Scientist: The surface of NifZ that our nanobody is to cover is made mostly of strands, bordered by loops, and it mixes charged and hydrophobic side chains. NifZ is a nitrogen fixation protein, here from Gammaproteobacteria, and our sequence may be just one domain of it.

The target sequence is: MDVFNARFPTGSEVRVVRNVRNDGSFSGKEKGDLLIEAGETGIVRSSGYFLQNQVIYEVFFPERNRIIGVRDTEVIDASLEWIPCLFRSLDKAYLTLALKMKGEIIAVKGDIVEVQRVYRDLETGKLDYEIEVAGHLVKLDSRALREIEAEPETAASL

The starting nanobody is: QVQLVESGGGSVQAGGSLRLSCAASGRTKDILFMAWFRQAPGKERENVAVILLGSNRTYYAESVKGRFTISRDNAKNTVYLQMNSLKPEDTAVYYCAAMLKNDEFVGNPGDMDYWGQGTQVTVSS

Here is the predicted structure of the unmutated complex.
């Protein structure tokens, strides 16, 4: 096993890309409790193996005053632009642009689409959503989707 | 072993400034980072600022960004916390802390490897 192929040496600054919850091994919290929120940054103290094949890091998170193990797949370089993940599979979202395929418009700005998958490039931090539209799977930059706001009827009607 | 000694605490009016010092001695070359923490009465201890000794990169709690500055002496073993624009909410015991480099994964929720004894900061209205 080559722990020393880990992406982040001691002293590296990393950002978690998803919520980290207690699997039962963190004392002082209940199983399922939130330990670290997506987007929080920390400092790598060491690396090791979890279940013999997965690199994990021992990371100090200043905002939470915690040291926890996080998986290699749960972190990116903290210097990368942080792009929050707003949608998960089956979430609905509005398109922010029109979509064209082979010269044909297949969707327009404001169309409601369903997210099929979420992709984050762990080397660049880029976040993409895959949607299905007009029978096609289309992978879009995260800026191509926006949240469906709760109906602010009282505010909008004024 | 590492020993940490804080100094510079005291009382000040709101809007004032204080400078805390933390002198480290012993096996200081094994320190990965140094930090300041604080604990107000009845509250949990919280991180205030961190400095990585290898790169001098710094981190701050949101509540102190723009007001507090952590720094170190280039000759080494002392870190400072410059506290400006102090508010009554900054009243606490301030602790210096150090984390050592570690080649082995520990996996536990943890405290810092070393703590100072603390210095009181009181900010009055």
């Amino acid at each position: 096993m080559d722990v020393f192929n880990a992406r982040f040496p001691t002293g590296s600054e990393v950002r978690v890309v998803r919520n980290v919850r207690n699997d039962g091994s963190f004392s002082g919290k209940e199983k399922g409790d939130l330990l670290i929120e997506a987007g929080e940054t920390g400092i790598v103290r060491s690396s090791g193996y979890f279940l013999q094949n997965q690199v994990i890091y021992e990371v100090f998170f200043p905002e939470r005053n915690r040291i926890i193990g996080v998986r290699d797949t749960e972190v990116i370089d903290a210097s990368l632009e942080w792009i929050p993940c707003l949608f998960r599979s089956l979430d609905k979202a509005y398109l922010t642009l029109a979509l064209k395929m082979k010269g044909e418009i297949i969707a327009v700005k404001g169309d409601i689409v369903e997210v099929q998958r979420v992709y984050r490039d762990l080397e660049t931090g880029k976040l993409d959503y895959e949607i299905e539209v007009a029978g096609h799977l289309v992978k879009l930059d995260s800026r191509a989707l926006r949240e469906i706001e709760a109906e602010p009827e009282t505010a909008a009607s004024l | 072993q590492v020993q940490l000694v804080e100094s510079g605490g005291g009382s000040v009016q709101a809007g004032g400034s204080l400078r805390l010092s933390c002198a480290a001695s012993g096996r200081t070359k094994d320190i990965l980072f140094m930090a300041w923490f604080r604990q107000a009465p009845g509250k949990e201890r919280e991180n205030v600022a961190v400095i990585l000794l290898g790169s001098n990169r710094t981190y701050y709690a949101e509540s102190v960004k723009g007001r507090f500055t952590i720094s170190r002496d280039n000759a080494k073993n002392t870190v400072y916390l410059q506290m400006n624009s102090l508010k009554p909410e900054d009243t606490a015991v301030y602790y210096c802390a150090a984390m050592l480099k570690n080649d082995e994964f520990v996996g536990n929720p943890g405290d810092m490897d070393y703590w100072g004894q603390g210095t009181q900061v009181t900010v009055s209205s």

Colleague: All the structures and binding effects here are inferred by computation, and none is observed. Residues are numbered sequentially along each chain, without an antibody scheme. Each round is compared with the working design, the best so far, which begins as the starting nanobody.

Scientist: What does M99L do in the binder's CDR3?

Colleague: It ranks lower, so Met99 stays. Leucine is shorter and branched, but neither version settles into a reliable pose on the target, so contacts cannot explain the drop.

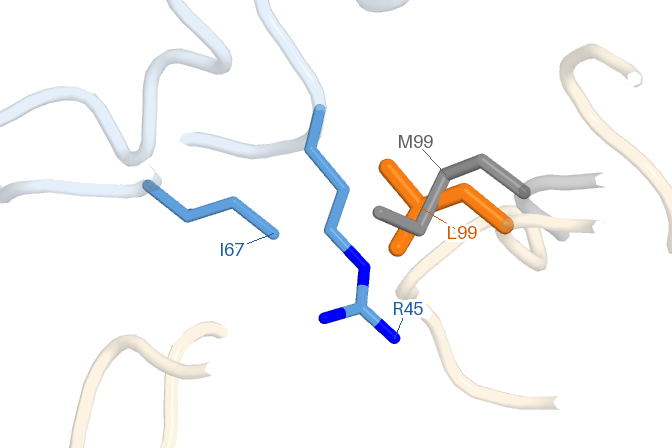
Close-up of M99L with target Arg45 and Ile67, showing the old side chain in gray, the new one in orange and target residues in blue. Dashes in these pictures mark polar contacts in a single prediction; the description keeps to bonds found in a majority of the models.

Scientist: What about D103Y and F105Y together, in the same loop?

Colleague: The ranking is about the same, and neither is kept. One replaces a negative charge with an aromatic ring and the other adds a hydroxyl, but the binder's placement remains uncertain.

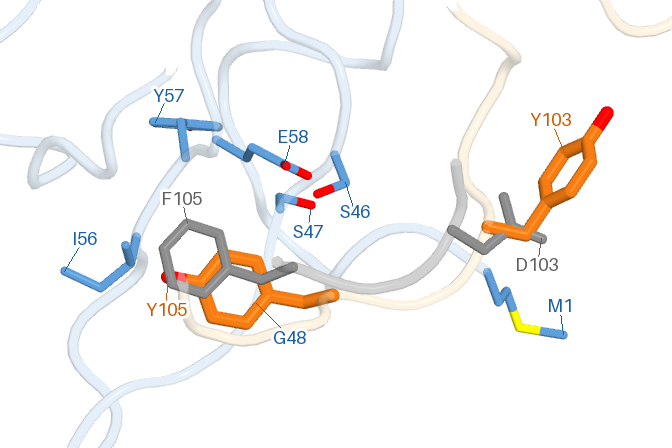
Close-up of D103Y and F105Y with target Met1, Ser46, Ser47, Gly48, Ile56, Tyr57 and Glu58.

Scientist: And F105P alone?

Colleague: That ranks about level, so Phe105 remains. Proline removes the aromatic ring and restricts the backbone, yet there is still no dependable pose to interpret.

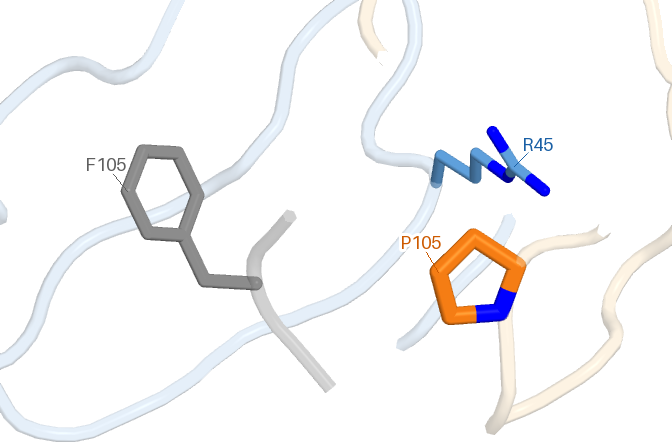
Close-up of F105P with target Arg45, the old binder laid onto the new pose.

Scientist: How does F33Y fare, in CDR1?

Colleague: It ranks worse and is dropped. Tyrosine makes a bulky side chain a little larger and more polar, but with both poses uncertain, I can't tie the result to a contact.

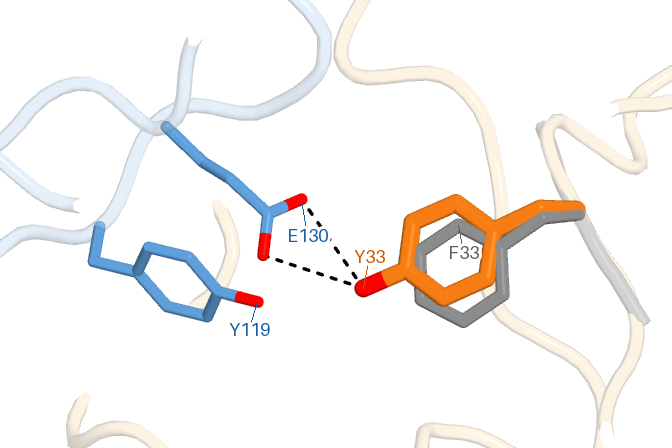
Close-up of F33Y with target Tyr119 and Glu130, the old binder laid onto the new pose.

Scientist: What happens with N102R, in CDR3?

Colleague: This one ranks higher and joins the working design. The binder now has a credible pose, with its Arg102 lying against the target's Arg45. Two nearby positive charges would normally repel, although arginines can stack their flat ends and long chains. Such packing may offset the repulsion, but that is an inference.

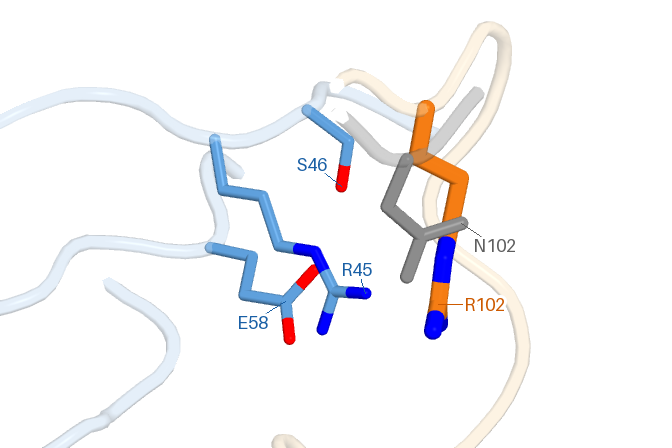
Close-up of N102R with target Arg45, Ser46 and Glu58.

Scientist: With Arg102 in place, what does L100E do nearby?

Colleague: It ranks lower, and Leu100 stays. Both residues hydrogen-bond to target Arg45 through their backbone, and the glutamate gains no salt bridge. The unchanged contact doesn't explain the loss.

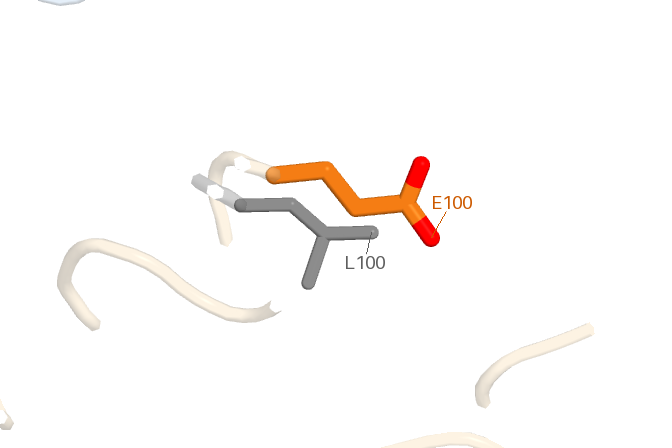
Close-up of L100E, with no target residue near enough to be drawn.

Scientist: And L52D, in CDR2?

Colleague: The design ranks far worse, so we keep leucine. The binder's Leu52 rests against target Ile43, whereas with aspartate the pose is no longer reliable. A short, charged side chain probably suits that hydrophobic spot poorly, and it may also be repelled by the target's Glu13.

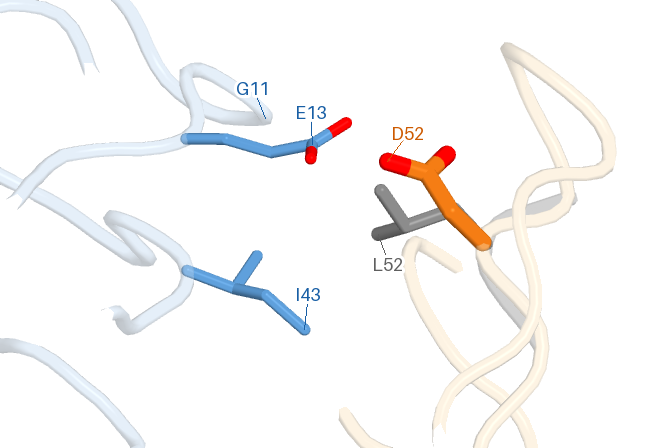
Close-up of L52D with target Gly11, Glu13 and Ile43, the variant laid onto the earlier design's pose.

Scientist: What comes of G110Q, in CDR3?

Colleague: A lower rank, so glycine stays. Gly110 only grazes target Glu58 and Ile67, while glutamine meets target Phe26. The binder's Phe105 trades target Ser47 for Gly69, and its Pro109 loses target Ile68. Adding a side chain seems to shift the loop, which may need glycine's small size or flexibility.

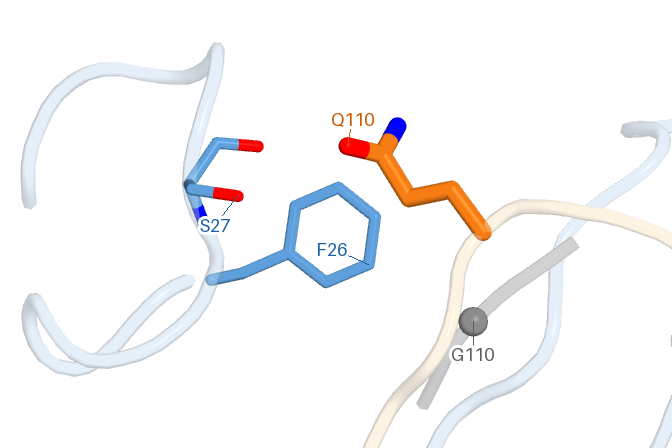
Close-up of G110Q with target Phe26 and Ser27, the old binder laid onto the new pose.

Scientist: How about V106S, in that loop too?

Colleague: It ranks worse and is set aside. Val106 has no consistent contact with the target, and serine gains a hydrogen bond to target Glu58. However, the binder loses the backbone bond from Leu100 to target Arg45 and the contact of Pro109 with target Ile68. Valine may help shape the loop, so one new bond could cost more than it brings.

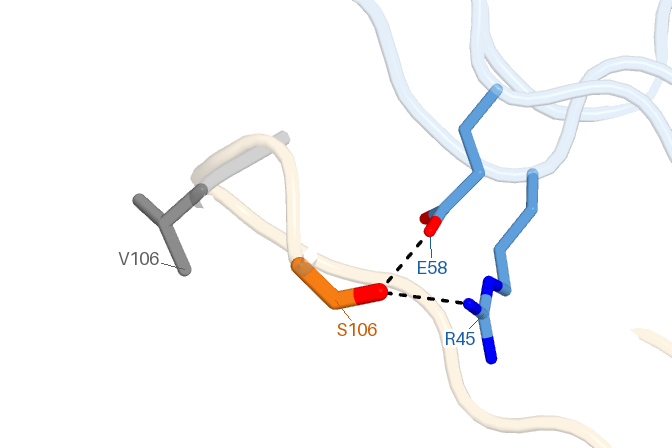
Close-up of V106S with target Arg45 and Glu58.

Scientist: What does E104W do, also in CDR3?

Colleague: The variant ranks lower, leaving Glu104 in place. Glutamate brushes target Met1, Ser46 and Ser47, and tryptophan brushes only the serines. The large ring finds no real packing, so it may just leave hydrophobic surface exposed.

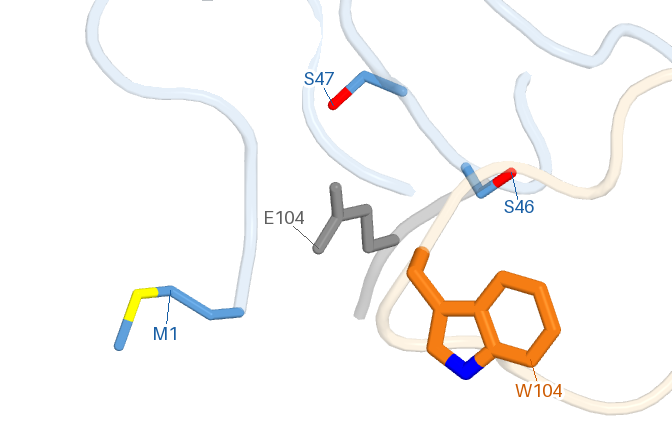
Close-up of E104W with target Met1, Ser46 and Ser47.

Scientist: Back in CDR1, what about F33V?

Colleague: It ranks better and is carried forward alongside Arg102. Phe33 lies against target Ile43 and Phe60, while valine keeps only Phe60. Elsewhere on the binder, Ser55 gains a hydrogen bond to target Glu13, Met99 reaches target Phe60, and Tyr59 leaves target Glu13 and Ile43 for Glu63. Leu100 loses its backbone bond to target Arg45. A smaller hydrophobic residue may let the binder seat differently, which would also fit tyrosine's earlier lower rank.

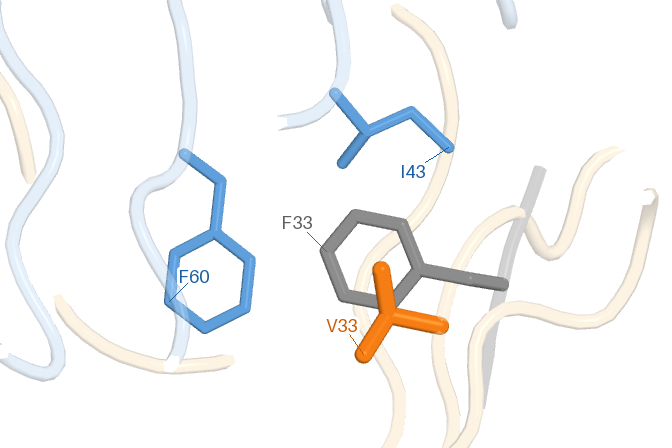
Close-up of F33V with target Ile43 and Phe60.

Scientist: On that design, what does L100F change in CDR3?

Colleague: The rank hardly moves, so Leu100 is retained. Leucine now makes only glancing contact with target Arg45, and the phenylalanine version restores the backbone hydrogen bond. The ring itself adds no packing, and that bond alone brings no clear benefit.

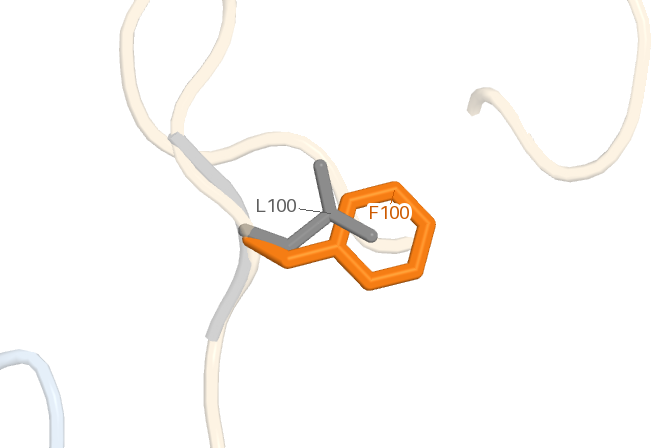
Close-up of L100F, with no target residue near enough to be drawn.

Scientist: And F105W?

Colleague: It ranks about the same and isn't adopted. The binder's Phe105 sits against target Ser47, Ile56, Tyr57, Glu58 and Gly69, and tryptophan covers the same patch apart from Tyr57. Extra aromatic bulk appears to add nothing.

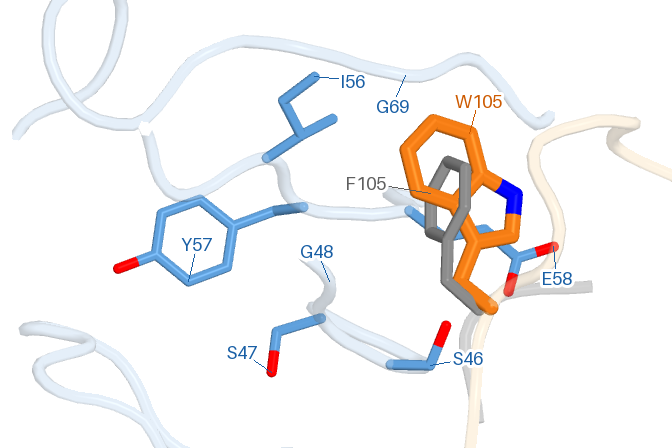
Close-up of F105W with target Ser46, Ser47, Gly48, Ile56, Tyr57, Glu58 and Gly69.

Scientist: What if M99L and F105P now come together?

Colleague: The pair ranks higher, and both enter the working design. Leu99 keeps methionine's contacts with target Arg45 and Phe60 but loses Ile67. Pro105 gives up most of the phenylalanine's patch and settles along target Ser46, Ser47 and Gly48. Leucine may fit more snugly and proline may steady CDR3, but neither can take the credit, since neither is tested alone on this design. On the starting nanobody, M99L ranks lower and F105P about level, so context evidently matters.

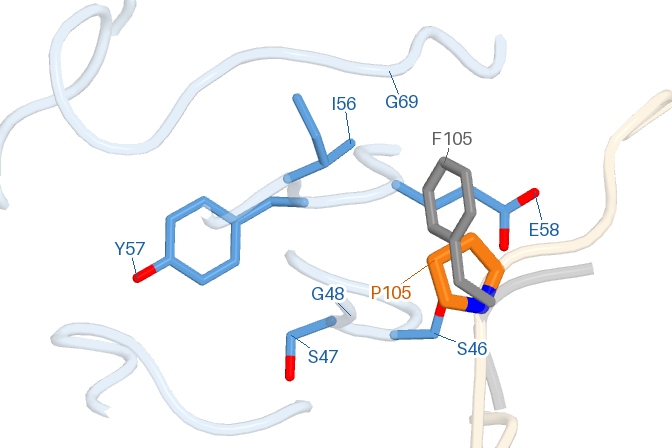
Close-up of F105P with target Ser46, Ser47, Gly48, Ile56, Tyr57, Glu58 and Gly69.

Scientist: What does reversing a CDR3 charge with R102E do?

Colleague: It ranks worse, so Arg102 stays. Glutamate keeps the packing and the backbone-to-backbone hydrogen bond with target Arg45, turns the like-charge pairing into a salt bridge, and adds a backbone bond to target Met1. Meanwhile, the binder's Pro105 loses target Ser47 and Gly48. Arginine may position the loop better than glutamate or the original asparagine does, and local charge matching alone would mislead us.

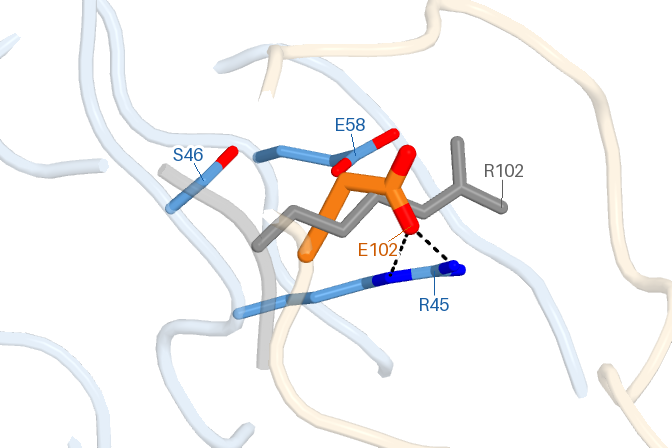
Close-up of R102E with target Arg45, Ser46 and Glu58.

Scientist: Which design is best overall?

Colleague: The one carrying F33V, M99L, N102R and F105P. It ranks far higher than the start, although its predicted interface is only moderately confident and real binding is unknown.

Its sequence is: QVQLVESGGGSVQAGGSLRLSCAASGRTKDILVMAWFRQAPGKERENVAVILLGSNRTYYAESVKGRFTISRDNAKNTVYLQMNSLKPEDTAVYYCAALLKRDEPVGNPGDMDYWGQGTQVTVSS

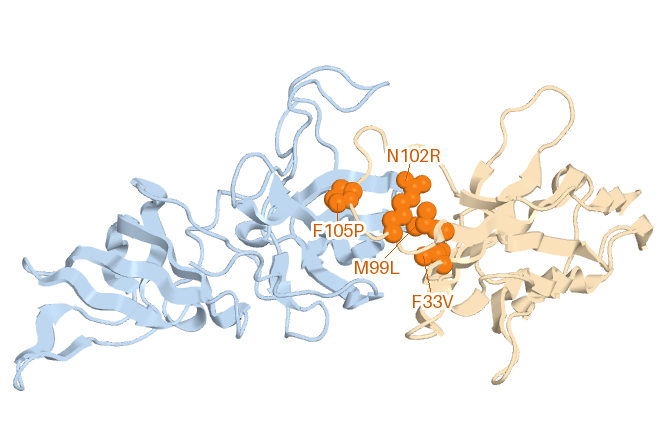
The whole final complex, with the target in pale blue, the binder in pale orange and the side chains that differ from the start as orange spheres.

Scientist: So what does this target want from a binder?

Colleague: The predictions favor a CDR3 gathered around target Arg45. The binder's Leu99 and Arg102 lie against it, the backbones of Leu100 and Arg102 hydrogen-bond to it, and Asp113 supplies a salt bridge. Pro105, favored together with Leu99, follows the target strand from Ser46 to Gly48.

They also favor hydrophobic cover of target Phe60 by the binder's compact Val33, Leu99 and Met112, with Leu32 against target Ile43 and Pro109 against target Ile67. In CDR2, Leu52 rests on target Glu13, which takes a hydrogen bond from Ser55 and a salt bridge from Arg57, while Val50 and Tyr59 meet target Pro62. Many of these positions are never varied, so their roles rest on the model alone.

Above all, the predictions argue against aspartate at binder position 52. They also disfavor glutamate at 100 or 102, an aromatic ring at 33, tryptophan at 104, serine at 106 and glutamine at 110. A new hydrogen bond or salt bridge is worth judging by what the rest of the loop loses in making it.